Side-chain changes in a nanobody against an Arcobacteraceae cofactor biosynthesis protein

The target was a dinitrogenase iron-molybdenum cofactor biosynthesis domain-containing protein from Arcobacteraceae: MRIVFPTVENLSYMSEVASSVKDANYFTVLNLSGQTISSVEMLENRNEDIVKLFKKNSFNALVTADTTGLPVEDLKKVGVSIFKEKNRKKVLALYSDFVQDKLTKI

The starting binder was a 118-residue nanobody (VHH): EVQLVESGGGLVQPGGSLTLSCAASGSTFIPDFMAWYRQAPGKKRELVAGILLSGHTGYADSVKGRFTISRDNAKNSVYLQMNSLRAEDTAVYYCAVADLRGGFREHWGQGTLVTVSS

Predicted complex (target, then binder):
Amino acid sequence: MRIVFPTVENLSYMSEVASSVKDANYFTVLNLSGQTISSVEMLENRNEDIVKLFKKNSFNALVTADTTGLPVEDLKKVGVSIFKEKNRKKVLALYSDFVQDKLTKI
Amino acid sequence: EVQLVESGGGLVQPGGSLTLSCAASGSTFIPDFMAWYRQAPGKKRELVAGILLSGHTGYADSVKGRFTISRDNAKNSVYLQMNSLRAEDTAVYYCAVADLRGGFREHWGQGTLVTVSS
Repeated sequence: MRIVFPTVENLSYMSEVASSVKDANYFTVLNLSGQTISSVEMLENRNEDIVKLFKKNSFNALVTADTTGLPVEDLKKVGVSIFKEKNRKKVLALYSDFVQDKLTKI
Repeated sequence: EVQLVESGGGLVQPGGSLTLSCAASGSTFIPDFMAWYRQAPGKKRELVAGILLSGHTGYADSVKGRFTISRDNAKNSVYLQMNSLRAEDTAVYYCAVADLRGGFREHWGQGTLVTVSS
């Protein structure tokens, strides 16, 4: 499973999630095997079509602080689960929230 | 209060090796994530290597195959073995740890200078 966090920094697990996908400098990507992290990657955010980007990279989930202006239904149509946490936390903290089922699914 | 003390920095010639060490004192907890970051003058801080409590590691592309991160949970310590050093590895290296107890907590060391120069 590939979980995507739009982030301000490229600091791996210690990257802060951005206020929105539009304002993110990077996507921090966690690859999970079950609930266990198998790898972490970075992708620069060039603000391209997010539905195409997620489909191309086989991204399965998005964890974001804000969903305003996101094509939520189009993302869901290509198999993306969307999670919202308006408090801008670090990637590692949001991963913990995700595996504990503490995030609001949209 | 958790305190991080880095050591092992110094001046080394290109192609040389150094081992950085960082001990977390003031706590018996075992961090969920330990890492080395670096910052060269005029550049942004970047991840060098990270290691999870599970033992899973991640490296910056620029250091893969040259640097090895390890941790000793009994000593609450993290190490960075740096081989085949290059001038572009010159930076202040920071130890960092994170744990999830009571939410999210992070601690940063004060840094150790590594200079790679002829």

The site on the target comprised a loop from Asn10 to Met14, the strand residues Ile37 and Ser38, and the loop residue Lys90 leading into a helix that carried Leu92, Ala93, Tyr95 and Ser96. The nanobody met it with all three CDRs and part of its framework. Numbering is sequential along each chain and follows no antibody scheme.

All structures and effects on binding described here were predicted by computation, and none was measured in a laboratory. Each round made one mutation in the reference, meaning the best design up to that point, and was judged against it.

1. With E106M, predicted binding came out far weaker than for the starting design, which remained the reference. Glu106 in CDR3 had rested against target Met14 and formed a salt bridge with target Lys90. Methionine cannot pair with that positive charge, which was a likely cause, although the variant could not be placed reliably enough to read its contacts.

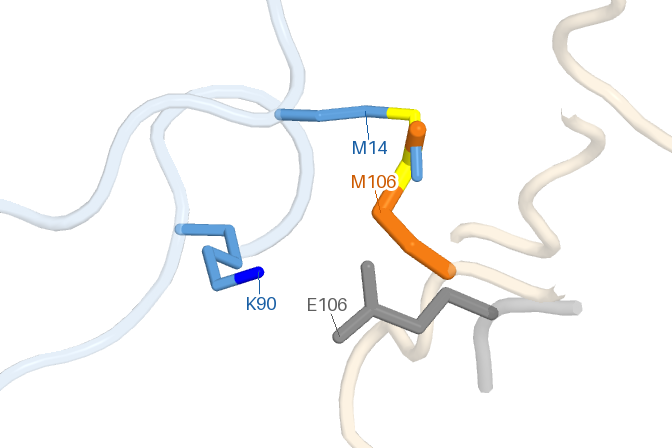
E106M laid onto the earlier pose, with the old side chain in gray, the new one in orange, and target Met14 and Lys90 in blue. In every panel, a dashed line is a polar contact in that particular model; a bond that most other predictions lack is treated as absent in the text.

2. When F104L was made, predicted recognition of the target deteriorated, and the mutation was dropped. The ring of Phe104 in CDR3 had spanned target Lys90, Leu92 and Ala93, whereas leucine reached only Lys90. Binder Leu100 picked up target Ala93, but apparently that did not replace a broad ring lying across the start of the helix.

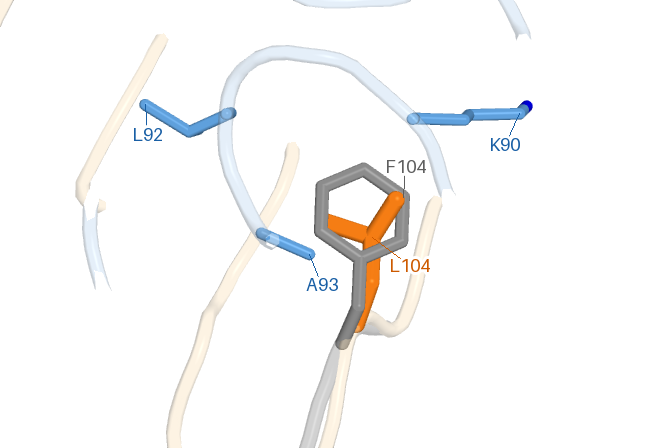
F104L with target Lys90, Leu92 and Ala93.

3. With F104Y in place, the nanobody was predicted to bind better, and this became the reference. Tyrosine kept the ring contacts with target Lys90, Leu92 and Ala93. Elsewhere, binder Ala98 came against target Met14, while binder His56 lost its hydrogen bond to the backbone of target Ser38 and its contact with target Ser39. The new hydroxyl had no evident partner, so the contacts did not clearly explain the gain.

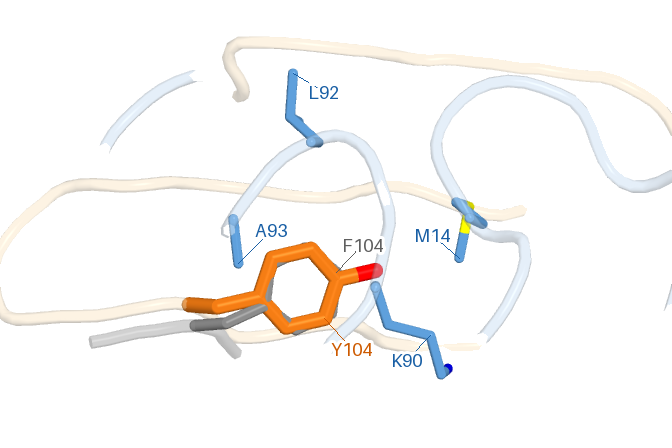
F104Y with target Met14, Lys90, Leu92 and Ala93.

4. Adding L100N was expected to weaken binding, so leucine stayed. Leu100 in CDR3 had lain against Leu92 and Ser96 on the target helix. Asparagine hydrogen-bonded to that serine and touched target Ala93, but let go of Leu92. A polar group must shed water to make such a bond, so the exchange probably did not repay the lost hydrophobic contact.

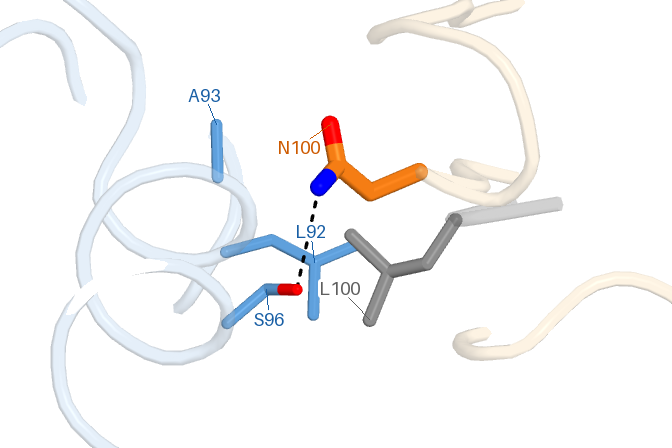
L100N beside target Leu92, Ala93 and Ser96.

5. With F33N, modelled binding came out far weaker than for the reference. Phe33 in CDR1 had covered target Tyr13 and Met14. Asparagine hydrogen-bonded to Tyr13 and touched target Leu92, but left Met14, and the pose shifted. In the binder framework, Tyr37 gave up target Leu11, including a backbone hydrogen bond, for a hydrogen bond to target Lys90, while Leu47 moved from target Ser12 to Leu11 and Met14. This suggested that the ring had helped seat the whole nanobody on the loop.

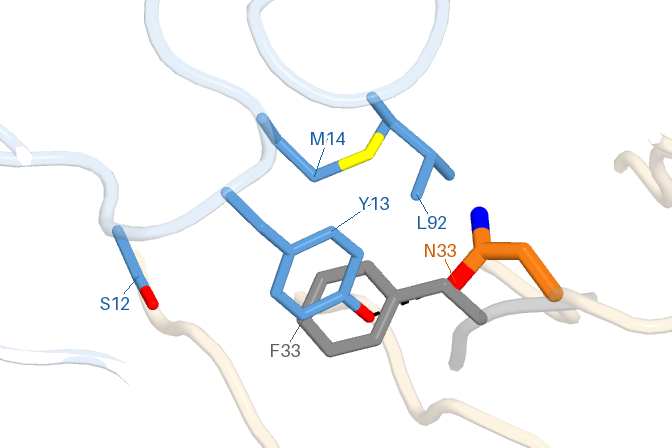
F33N with target Ser12, Tyr13, Met14 and Leu92.

6. When L100F was made, computed recognition deteriorated sharply. The CDR3 ring kept target Leu92 but left Ser96 for Ile37 and Tyr95. Binder Phe33 gained target Leu92 and binder His56 regained target Ser39, yet binder Ala96 lost target Met14 and binder Tyr104 lost target Lys90. The larger side chain seemed to win its new contacts at the expense of the fit elsewhere.

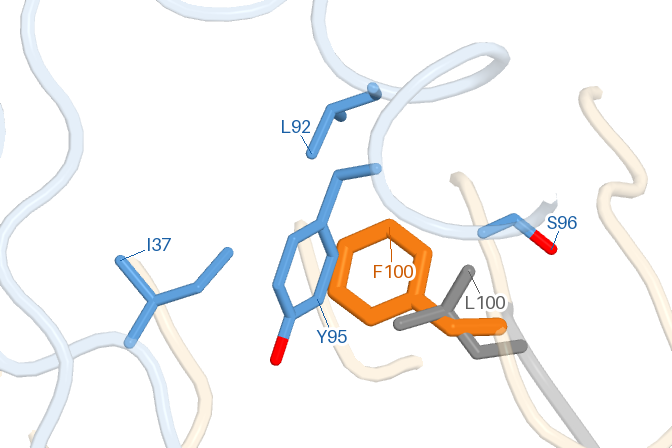
L100F with target Ile37, Leu92, Tyr95 and Ser96, the old binder laid onto the new pose.

7. With A98I in place, the nanobody was predicted to bind worse. Ala98 in CDR3 had touched only target Met14, and isoleucine added target Tyr13 and Leu92. The extra hydrophobic contact did not help, perhaps because a branched side chain crowded a spot where a methyl group already fitted.

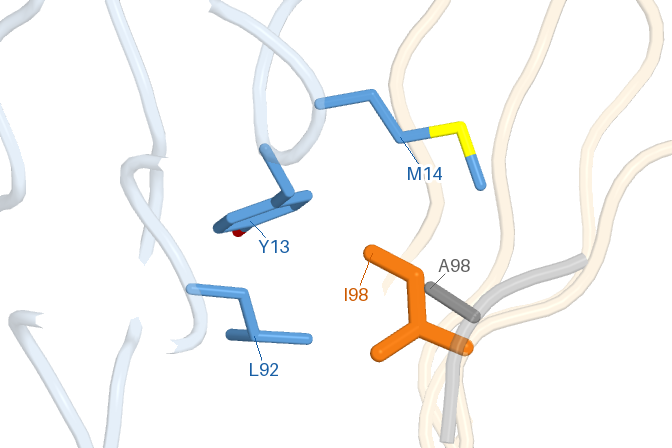
A98I among target Tyr13, Met14 and Leu92.

8. Adding L52F was expected to make binding weaker. Leu52 in CDR2 had bridged target Tyr13 and Ile37, while phenylalanine lay against Tyr13 and Leu92. Binder Phe33 also gained target Leu92, and binder Ala98 came off target Met14. Since the position stayed hydrophobic, the likelier problem was a wide, rigid ring disturbing the packing around it.

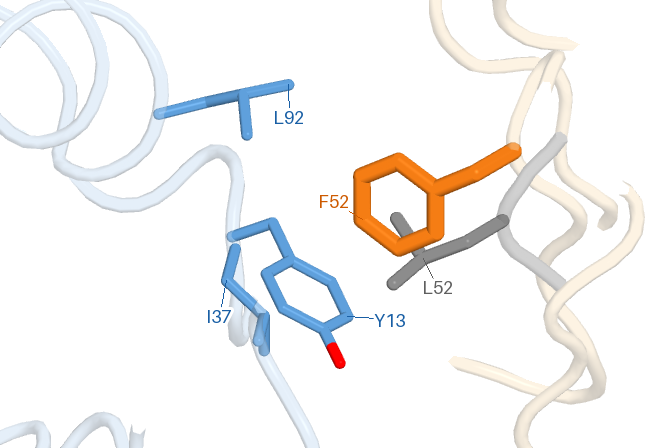
L52F with target Tyr13, Ile37 and Leu92.

9. With F33M, predicted binding came out far below that of the reference. Methionine at this CDR1 position held on to target Met14 but lost Tyr13, and binder Ala98 lost its own contact with target Met14. Taken with the asparagine result, this suggested that the loop needed a flat aromatic face covering both residues, which a flexible hydrophobic chain could not supply.

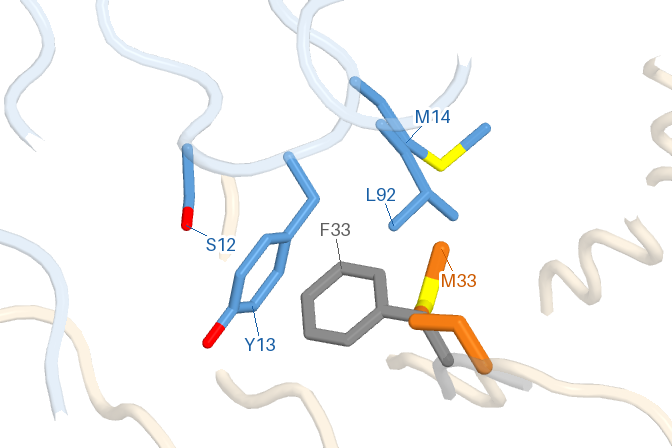
F33M beside target Ser12, Tyr13, Met14 and Leu92.

10. When A98F was made, predicted recognition fell steeply. The small CDR3 alanine had sat against target Met14, and with phenylalanine no dependable binding arrangement emerged. The trend from alanine through isoleucine to phenylalanine was consistent with a tight space that tolerated added bulk poorly.

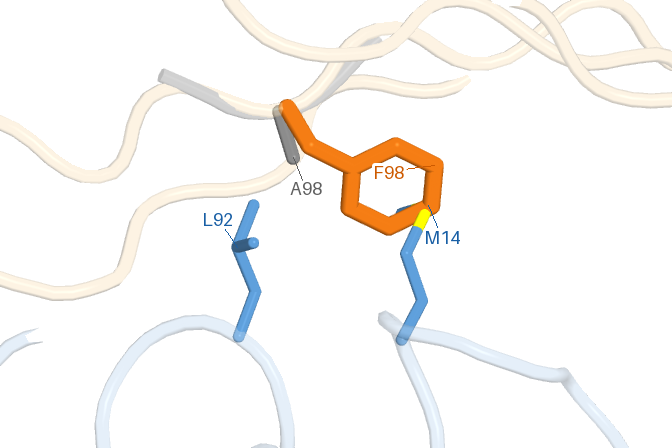
A98F laid onto the earlier pose, with target Met14 and Leu92.

11. With L100M in place, the modelled nanobody bound worse. Methionine preserved the CDR3 leucine's contacts with target Leu92 and Ser96 and added Ala93, so the contacts alone did not account for the decline. One possibility was that its more flexible chain cost more to hold still against the helix.

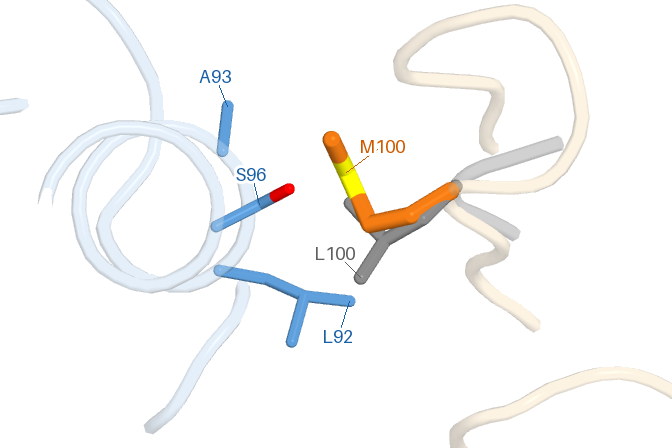
L100M with target Leu92, Ala93 and Ser96.

12. Adding A96K was expected to make binding far weaker. Ala96, at the base of CDR3, had been one of several binder residues around target Met14, along with framework Tyr37 and Trp108. The lysine variant gave no trustworthy pose. A long, charged side chain probably had neither room nor a partner in that largely nonpolar cluster.

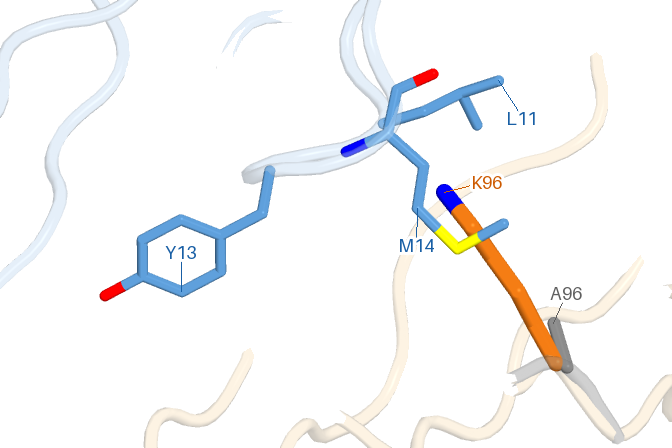
A96K laid onto the earlier pose, with target Leu11, Tyr13 and Met14.

13. With L52K, computed binding came out weaker than for the reference. Lysine in CDR2 still leaned on target Tyr13 but no longer reached Ile37. Its hydrocarbon stem may have stood in partly for leucine, while its charged tip found no salt bridge on this mostly nonpolar patch.

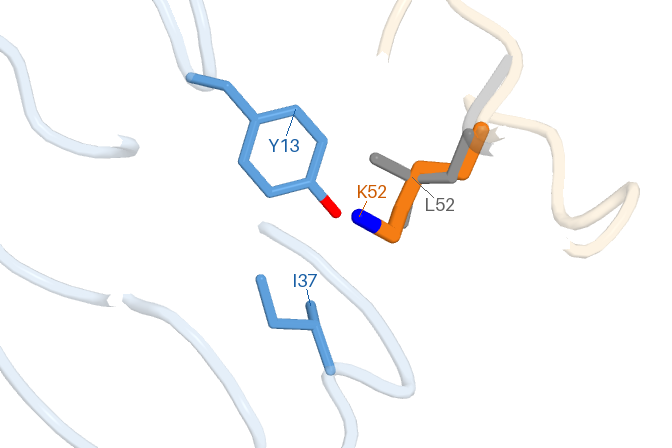
L52K with target Tyr13 and Ile37.

14. When L52E was made, predicted recognition deteriorated badly. Glutamate replaced leucine's packing against target Tyr13 and Ile37 with a hydrogen bond to the tyrosine. It has a shorter nonpolar stem than lysine and a carboxylate that is costly to take out of water, which could explain the larger penalty.

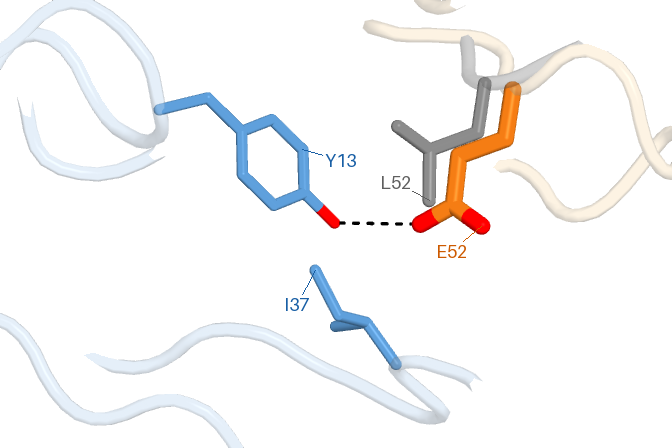
L52E beside target Tyr13 and Ile37.

15. With L52M in place, the nanobody was predicted to bind about the same, and the reference kept leucine. Methionine lay against target Tyr13 without reaching Ile37, so that second contact looked dispensable. Across the variants at this CDR2 position, what seemed to matter was an uncharged, nonpolar side chain of moderate size against the tyrosine.

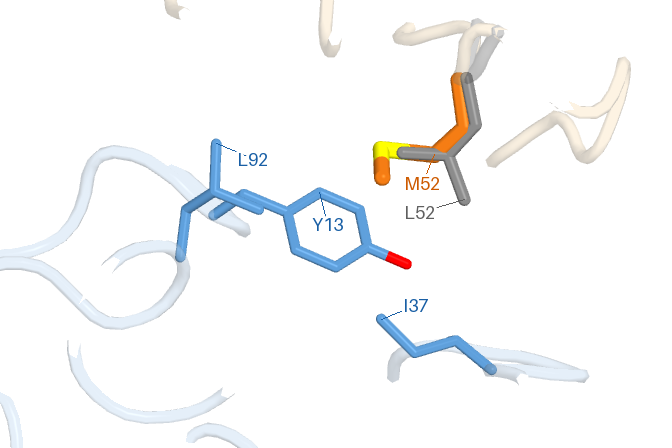
L52M with target Tyr13, Ile37 and Leu92.

16. Adding Y104E was expected to weaken binding greatly. Tyr104 in CDR3 had covered target Lys90, Leu92 and Ala93, and the glutamate variant could not be positioned with confidence. An acid near that lysine might look attractive, but this result and the earlier leucine both pointed to a need for aromatic surface here.

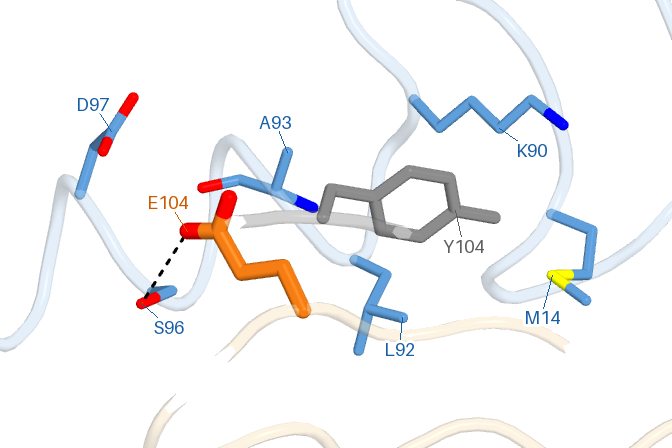
Y104E with target Met14, Lys90, Leu92, Ala93, Ser96 and Asp97.

17. With D32Y, predicted binding came out stronger, and the mutation joined F104Y in the reference. Asp32 in CDR1 had made no consistent contact with the target, whereas tyrosine settled against target Leu92. The gain plausibly came from extending the nonpolar cover that binder Leu100 and Tyr104 already gave that leucine, without sacrificing an existing contact.

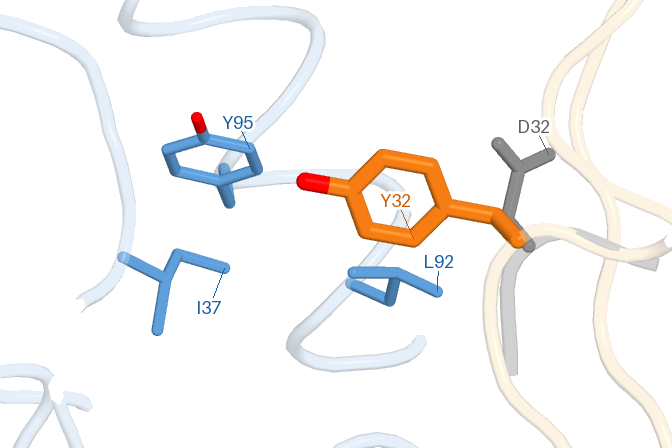
D32Y with target Ile37, Leu92 and Tyr95.

18. When L100G was made, modelled recognition became far worse, so leucine was retained. Glycine formed a backbone hydrogen bond to target Ser96 but had no side chain to lay on the helix, and both this position and binder Tyr104 lost target Leu92. Uncovering that leucine, and possibly loosening CDR3, seemed to far outweigh the new bond.

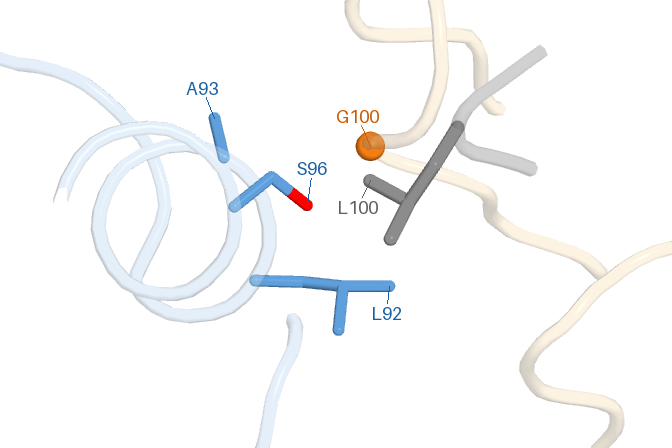
L100G beside target Leu92, Ala93 and Ser96.

19. With H56V in place, the nanobody was predicted to bind better, and the mutation was kept. His56 in CDR2 had rested on target Ser38, while valine only grazed Ile37 and Ser38 on the same strand. Such faint contact did not explain the improvement. A smaller nonpolar residue may simply have been easier to accommodate at the edge of the site.

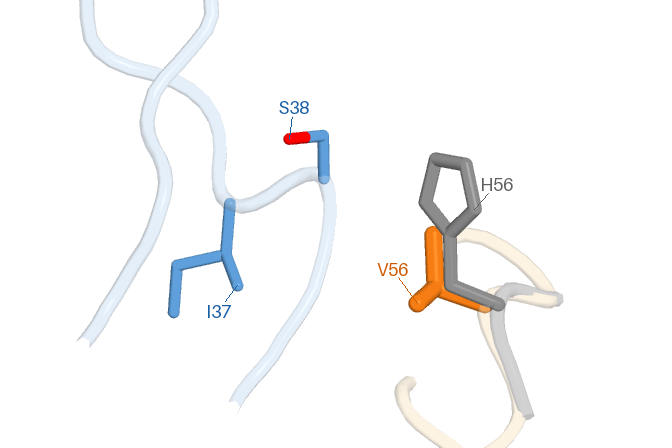
H56V with target Ile37 and Ser38.

The best design overall carried D32Y, H56V and F104Y. It had a confidently modelled interface and was predicted to bind far better than the start: EVQLVESGGGLVQPGGSLTLSCAASGSTFIPYFMAWYRQAPGKKRELVAGILLSGVTGYADSVKGRFTISRDNAKNSVYLQMNSLRAEDTAVYYCAVADLRGGYREHWGQGTLVTVSS

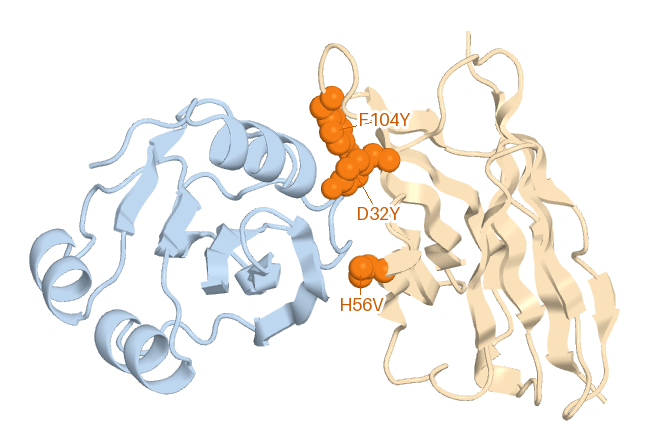
The final complex, with the target in pale blue, the binder in pale orange, and side chains that differ from the start as orange spheres.

For this target, the predictions favored a close, mostly nonpolar fit around its Tyr13, Met14 and Leu92. On the loop side, that meant an aromatic ring at binder position 33, small alanines at 96 and 98, and leucine or methionine at 52. Framework Tyr37, Leu47 and Trp108 also met the loop, with Tyr37 hydrogen-bonding to the backbone of target Leu11, though none of these was varied. On the helix side, they favored tyrosines at binder positions 32 and 104 and leucine at 100, with Glu106 paired to target Lys90. At the rim, valine was preferred to histidine at binder position 56.

The predictions argued against adding bulk at binder positions 96 and 98, placing a charge or a ring at 52, making 100 aromatic or stripping its side chain, and removing the rings at 33 and 104 or the acid at 106. They also disfavored trading hydrophobic packing for a hydrogen bond, which lowered predicted binding at positions 33, 52 and 100 alike.